Student: The target is a polymerase beta nucleotidyltransferase domain-containing protein from Bacillota.

Target sequence: MNFGLKDEDLDELNNLFGRYPEVEKVIIFGSRAMGNYKKGSDVDLAITGKEVTQETINQINYWLNEESSMPYFFDVIQYEQISNESLKQHIEENGYSLPLY

Starting minibinder: QFTFGAAAPTFTEEEQRMAAAVAKFFRRNPDGLFDPDDPNDVEFADILIDALEEGNRAAAEAYRYLTQSPRNREFLQRQRERLAQ

In silico complex, binder last:
């Protein structure tokens, strides 16, 4: 399952997250994880890691949306900081850990 | 250079996302010309065309601007025909 992303997209995500050793897991959720996405659907990512900070999240969001050549909007959130219980449950029930090594 | 941001207070979130994708396109291509060999440009064209056909106003504005170039017009027409299959 590739969530509507090219192998080159997944490689770019791997290269980016490899620059942040504090990132322990990246979970794709939302329409791409549920299989009901369109070509232009957001890429919704939840990041986990005990040393992940708001600065980590801000830098990743900035890079993906402002520097990356991928034509998608990325919505990257920190899993541990989610206050919306419905969203947290959706991620736990429908999210997939990306194979980012 | 085409610029969306300043005129977008009435855009929906979907339209704002389209505007952001257009901005990324112009960063890749400062001359505003599609590169048919760049998979990101091909994917952007597909996204643009789908959004255009759904009535996305940012897509409509971008499409009008980009098709002022005959080269872009020919490329986008080919992509529309491919997507319509």
């Amino acid at each position: 399952m590739n969530f509507g992303l090219k192998d080159e997209d997944l490689d770019e995500l791997n290269n980016l997250f490899g620059r942040y050793p504090e990132v322990e897991k990246v979970i794709i959720f939302g329409s791409r994880a549920m299989g009901n996405y369109k070509k232009g659907s957001d890429v919704d990512l939840a990041i986990t890691g005990k040393e992940v900070t708001q600065e980590t999240i801000n830098q990743i969001n900035y890079w993906l949306n402002e520097e990356s050549s991928m034509p998608y909007f990325f919505d990257v959130i920190q899993y541990e900081q989610i206050s919306n219980e419905s969203l947290k449950q959706h991620i736990e029930e429908n999210g997939y850990s990306l194979p980012l090594y | 250079q085409f610029t969306f941001g300043a005129a977008a207070p009435t855009f929906t979130e979907e339209e704002q996302r389209m505007a952001a994708a257009v901005a990324k396109f112009f960063r890749r291509n400062p001359d505003g010309l599609f590169d048919p060999d760049d998979p990101n440009d091909v994917e952007f064209a597909d996204i643009l065309i789908d959004a255009l056909e759904e009535g996305n106003r940012a897509a409509a504005e971008a499409y009008r601007y980009l098709t002022q170039s005959p080269r872009n017009r020919e490329f986008l027409q080919r992509q529309r025909e491919r997507l319509a299959q």

All structures and outcomes here are computed predictions about the interface, not measurements. What happens with the first candidate, P39D/D50L?

Tutor: It is less likely to bind than the starting design, by the model. Both mutations sit in the binder's second helix. Asp39 rests against the target's Lys6, as the proline does. Leu50 leans on the target's Lys39, which Asp50 only grazes, while the binder's Ile47 loses contact with that lysine. That may be a poor trade, but neither mutation can be blamed alone. The starting design stays the running best.

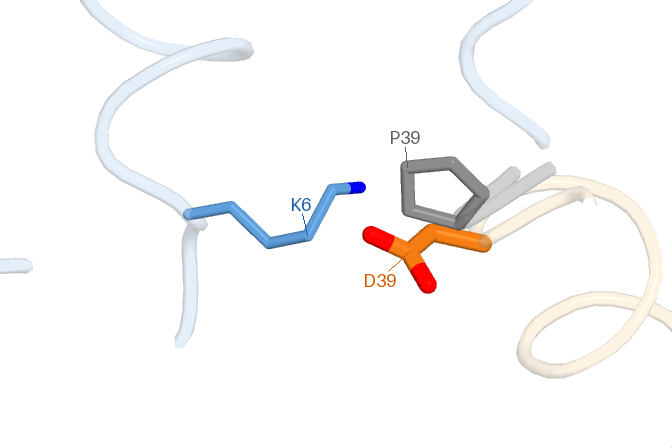
P39D beside the target's Lys6, with the old side chain in gray, the new one in orange and target residues in blue. In every panel, a dashed line is a polar contact in that particular model; the text follows the consensus of the predictions, so the two can differ.

Student: What about E43L/I47Q?

Tutor: The pair is expected to reduce affinity sharply. In the running best, Glu43 and Ile47 of the second helix both lie against the target's Pro71 and Tyr72. Glu43 also hydrogen-bonds to that tyrosine, and Ile47 reaches Lys39 and Gly40 on another target loop. The candidate cannot be placed reliably on the target, so its contacts are unknown. Losing a charge at one position or a nonpolar surface at the other could be responsible.

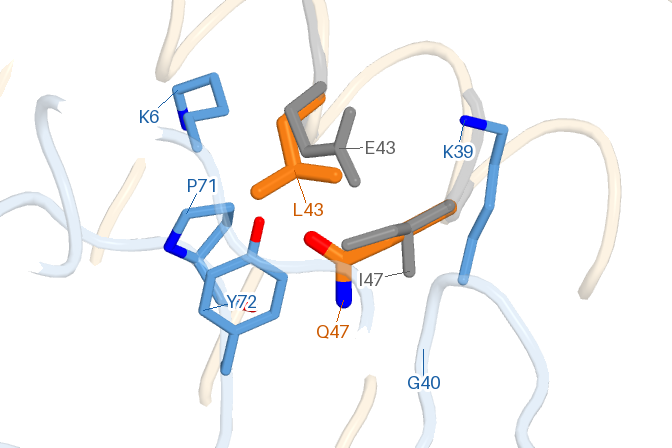
E43L/I47Q laid onto the earlier design's pose, with the target's Lys6, Lys39, Gly40, Pro71 and Tyr72.

Student: How does D46E fare?

Tutor: By the model, binding becomes less likely. The binder's Asp46, in the second helix, touches the target's Lys39 and forms a salt bridge with it, and the longer glutamate does the same. What disappears is a salt bridge elsewhere, between the binder's Arg27 and the target's Glu66. The local contacts don't explain the result, though the extra length may shift how the binder sits.

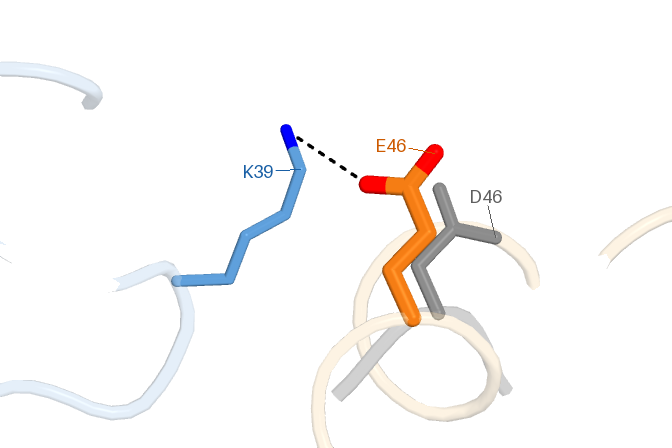
D46E next to the target's Lys39.

Student: And P39D/E43F?

Tutor: This candidate is far less likely to bind, by the model. The binder's Pro39 normally meets the target's Lys6, and its Glu43 meets the target's Pro71 and Tyr72, but with both replaced no dependable arrangement emerges. Phenylalanine has neither the charge nor the hydrogen-bonding oxygens of glutamate, which may matter, although its effect is mixed with that of P39D.

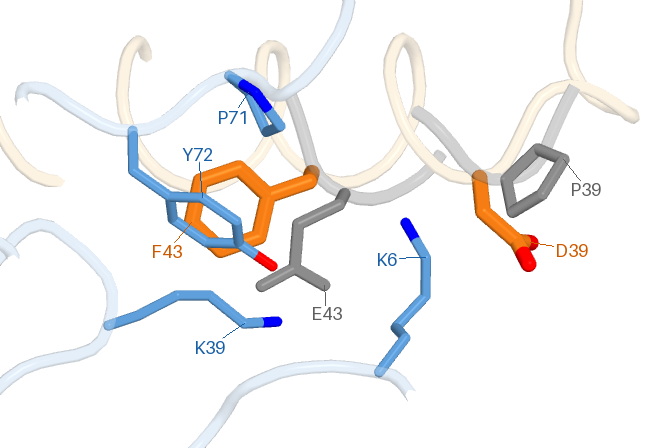
P39D/E43F with the target's Lys6, Lys39, Pro71 and Tyr72.

Student: What does D50E do?

Tutor: It is expected to enhance affinity. The binder's Asp50 hardly reaches the target's Lys39. Glu50 lies along the target's Lys38 and Lys39 and hydrogen-bonds to the backbone of Lys39 and Gly40. One more methylene group probably brings the carboxylate within reach of the loop's backbone amides, and that appears to outweigh the loss of the salt bridge from the binder's Asp46 to Lys39. D50E is carried forward in the running best.

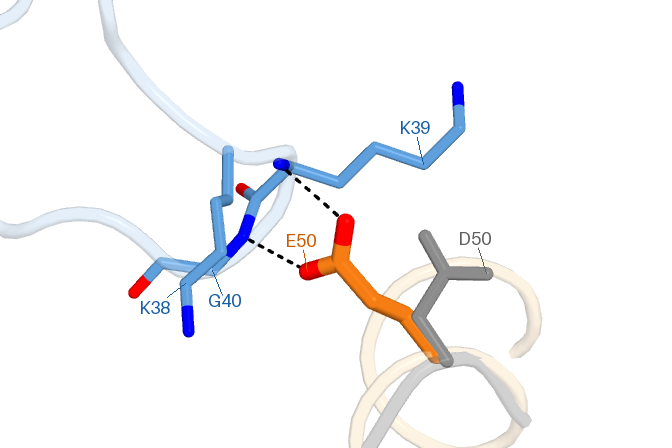
D50E alongside the target's Lys38, Lys39 and Gly40.

Student: How does E43W compare with that?

Tutor: A large reduction in affinity is expected. The binder's Glu43 sits against the target's Pro71 and Tyr72. Tryptophan keeps both, hydrogen-bonds to Tyr72 and extends to the target's Lys6 and Lys39. The binder's Asp46 regains its salt bridge, while its Glu50 stops resting against Lys39. The broader contact doesn't help, perhaps because a bulky neutral ring suits a spot near lysines less well than an acid does.

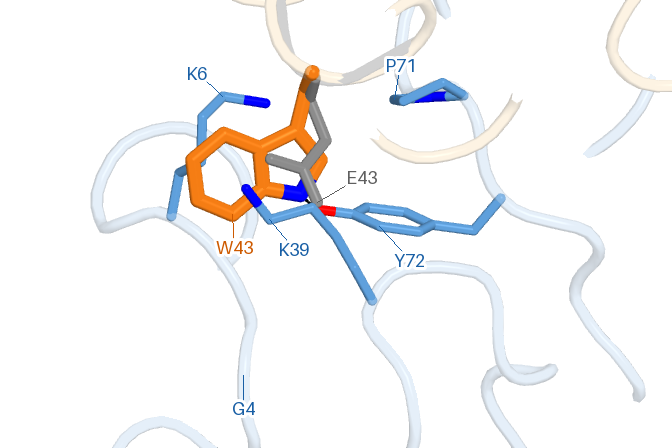
E43W among the target's Gly4, Lys6, Lys39, Pro71 and Tyr72.

Student: What comes of R17V?

Tutor: Predicted affinity is essentially unchanged, so the running best keeps its arginine. Arg17, in the binder's first helix, forms a salt bridge with the target's Asp42 and touches Phe73. Valine contacts both without the charge pairing. Meanwhile, the binder's Arg27 gains a hydrogen bond to the backbone of the target's Asn65, and its Glu50 loses contact with the target's Lys38 and the bond to Gly40. Either these changes offset each other or the salt bridge contributes little.

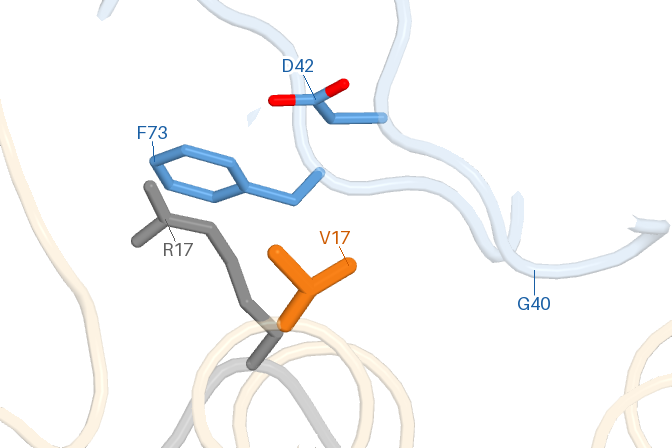
R17V near the target's Gly40, Asp42 and Phe73.

Student: And I47S?

Tutor: The model makes binding much less likely. The binder's Ile47 spans two target loops, touching Lys39 and Gly40 on one and Pro71 and Tyr72 on the other. With serine, the binder finds no trustworthy position on the target. This single mutation suggests that the site needs a sizeable nonpolar side chain, which also fits the earlier candidate containing I47Q.

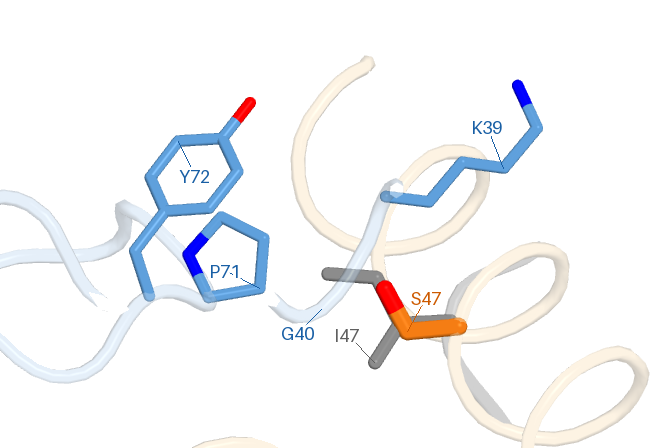
I47S laid onto the earlier design's pose, with the target's Lys39, Gly40, Pro71 and Tyr72.

Student: What about E43L by itself?

Tutor: It is expected to reduce affinity greatly. Leucine keeps the glutamate's contacts with the target's Pro71 and Tyr72 and adds Lys39. The binder's Asn40 gains a hydrogen bond and its Asp46 a salt bridge, but its Arg28 and Glu50 lose hydrogen bonds to the target's backbone. Its Ile47 also leaves Tyr72, and its Arg82 comes close to the like-charged Lys39. Every candidate with leucine, phenylalanine or tryptophan at position 43 does poorly, so the negative charge may be what counts.

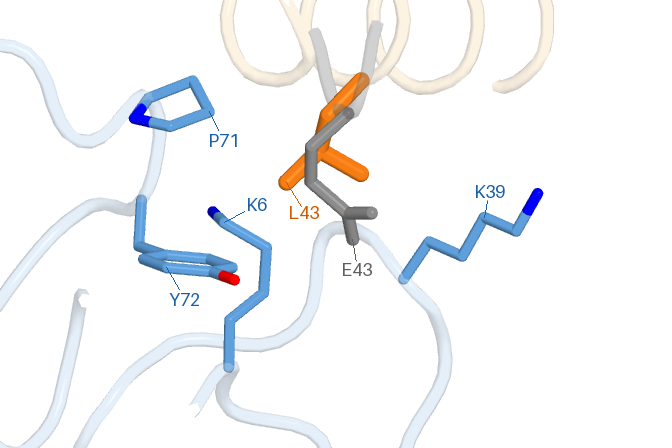
E43L with the target's Lys6, Lys39, Pro71 and Tyr72.

Student: How does N40Y turn out?

Tutor: By the model, it leaves the design far less likely to bind. Asn40, in the binder's second helix, hydrogen-bonds to the target's Lys6 and touches Ser69. Tyrosine gives up the Lys6 bond, contacts the target's Glu8, Ser69 and Met70, and hydrogen-bonds to Glu12 and the backbone of Glu8. These contacts don't readily explain so large a drop, though a compact polar side chain may simply fit better.

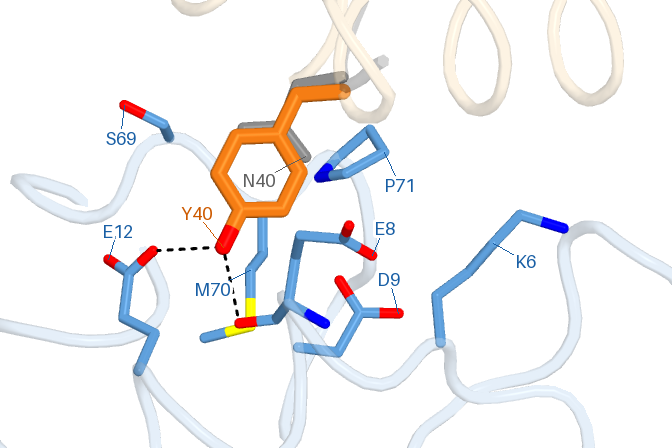
N40Y amid the target's Lys6, Glu8, Glu12, Ser69 and Met70.

Student: What happens with R17E/R28P?

Tutor: Expected affinity falls steeply. In the running best's first helix, Arg17 pairs with the target's Asp42, and Arg28 hydrogen-bonds to the backbone of the target's Ser69. The candidate's placement is too uncertain to read contacts from. Glutamate could repel Asp42, and proline could distort the helix, but the two effects can't be separated.

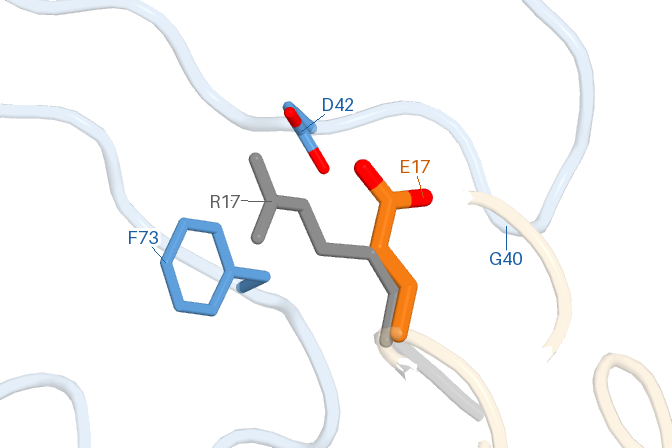
R17E laid onto the earlier design's pose, with the target's Gly40, Asp42 and Phe73.

Student: And E50D/R71A?

Tutor: This one is less likely to bind, by the model. Back at aspartate, binder position 50 only brushes the target's Lys39 and loses its backbone hydrogen bonds, although the binder's Asp46 recovers its salt bridge. Position 71, in the binder's fourth helix, makes no lasting target contact as arginine or alanine. Since D50E helps on its own, undoing it is the likelier cause.

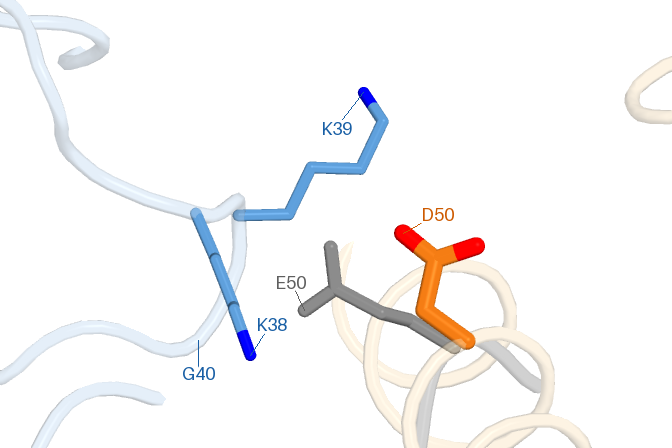
E50D beside the target's Lys38, Lys39 and Gly40.

Student: What does T10N/F26L do?

Tutor: The model finds it more likely to bind, and both mutations join the running best. Position 10 is in a binder loop and position 26 in the first helix, and neither engages the target consistently before or after. The binder's Asn40 gains a hydrogen bond to the target's Ser69, while its Arg28 loses one to that serine's backbone. The contacts don't explain the gain. A subtle change in the binder's own fold is possible, but neither mutation can take the credit alone.

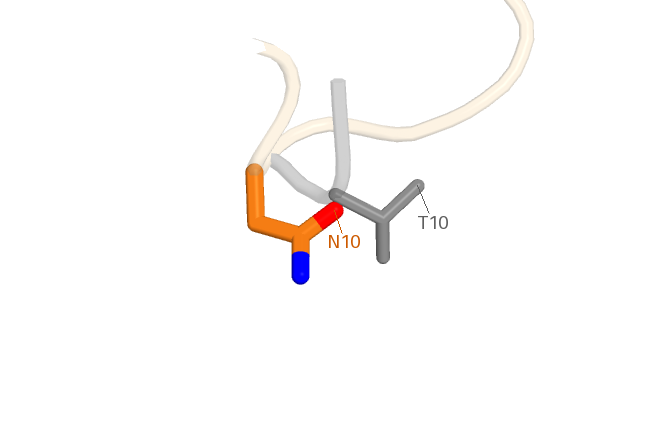
T10N, with no target residue close enough to be drawn.

Student: How about A21V?

Tutor: Enhanced affinity is expected. Ala21, in the binder's first helix, scarcely reaches the target's Pro71, whereas valine nestles against Pro71, Tyr72 and Phe73. Its extra methyl groups probably fill space beside those rings. The binder's Ala20 now meets Phe73 as well, and its Lys24 touches the target's Glu66 and exchanges a backbone hydrogen bond to Ser68 for one to Tyr72. A21V is carried forward.

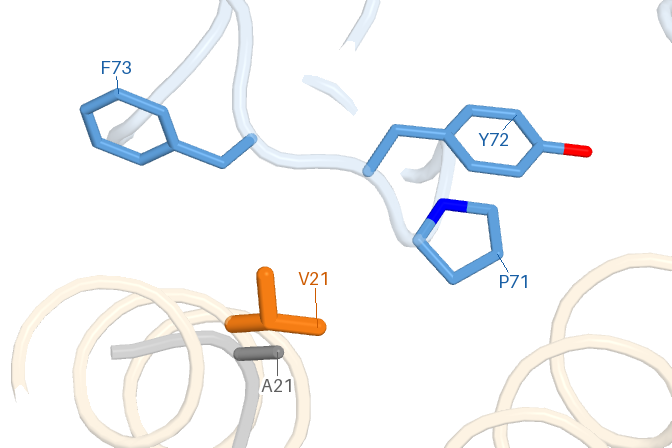
A21V with the target's Pro71, Tyr72 and Phe73.

Student: What is the effect of R78E?

Tutor: By the model, binding is about as likely as before, and the mutation is not kept. Position 78 lies in the binder's fourth helix, where neither side chain holds a contact with the target. That probably explains why reversing the charge matters so little.

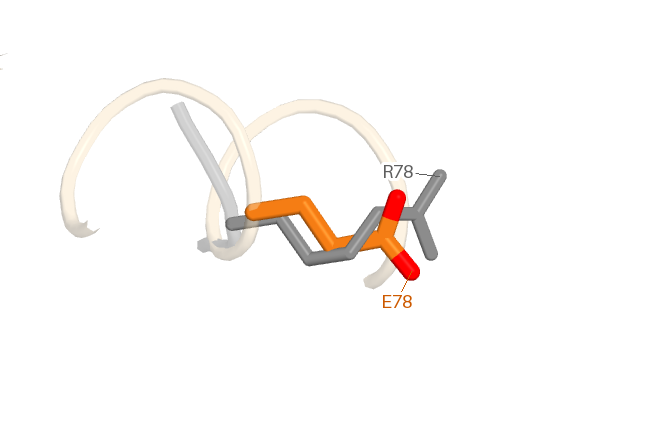
R78E, with no target residue near enough to be shown.

Student: And R27L/E54Q?

Tutor: It is expected to reduce affinity by a wide margin. Arg27, in the binder's first helix, forms a salt bridge with the target's Glu66 and hydrogen-bonds to its backbone. Glu54, in the second helix, pairs with the target's Lys38. The candidate lacks both charges and yields no credible complex. These pairings may help hold the binder in register, but their separate importance is unknown.

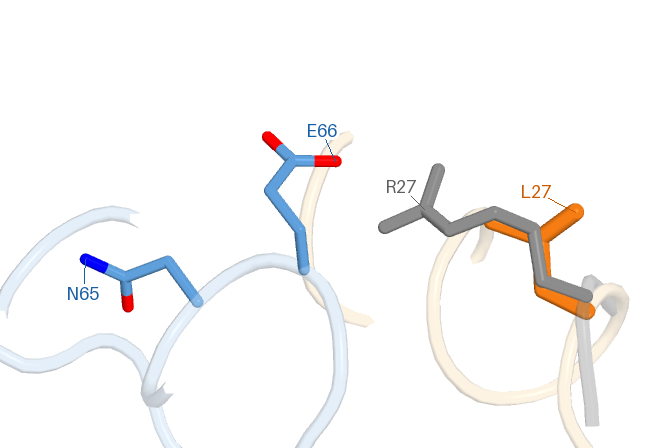
R27L laid onto the earlier design's pose, with the target's Asn65 and Glu66.

Student: Which design is best overall?

Tutor: The one carrying T10N/A21V/F26L/D50E. By the model, it is far more likely to bind than the starting design, and its interface is predicted with confidence.

Final sequence: QFTFGAAAPNFTEEEQRMAAVVAKFLRRNPDGLFDPDDPNDVEFADILIEALEEGNRAAAEAYRYLTQSPRNREFLQRQRERLAQ

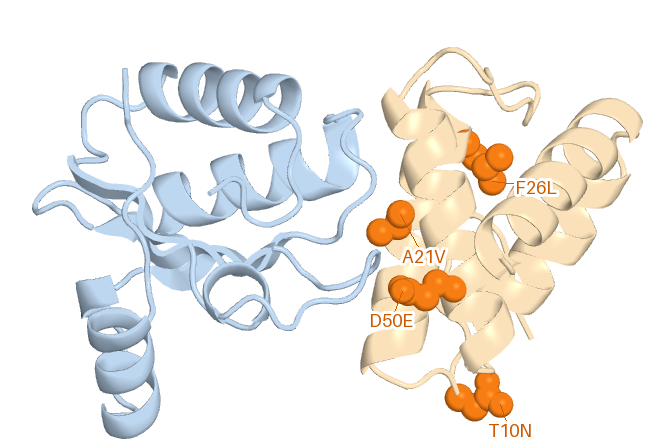
The whole final complex, with the target in pale blue, the binder in pale orange and the side chains that differ from the start as orange spheres.

Student: So what does this target want from a binder?

Tutor: The predictions favor two helices that bring nonpolar side chains to the target's loop from Pro71 to Phe73. On the binder, valine serves better than alanine at position 21, Ala20 and Phe44 add contact, and Ile47 links that loop to the target's Lys39 and Gly40.

Around this patch, they favor polar side chains of suitable charge and length. Facing the target's Lys38 and Lys39, the binder does better with glutamate at 50, long enough to reach the backbone, and with the shorter aspartate at 46, while its Glu54 supplies a salt bridge. Its Lys24 and Arg27 bond to the target's backbone, and Arg27 also pairs with the target's Glu66. Binder position 43 favors glutamate, position 40 favors asparagine over tyrosine, and position 17 accepts arginine or valine.

The predictions argue against serine at binder position 47 and against hydrophobic or aromatic residues at 43, even when they add contacts. They also disfavor removing the charges at 27 and 54 together, or combining an acid at 17 with a proline at 28.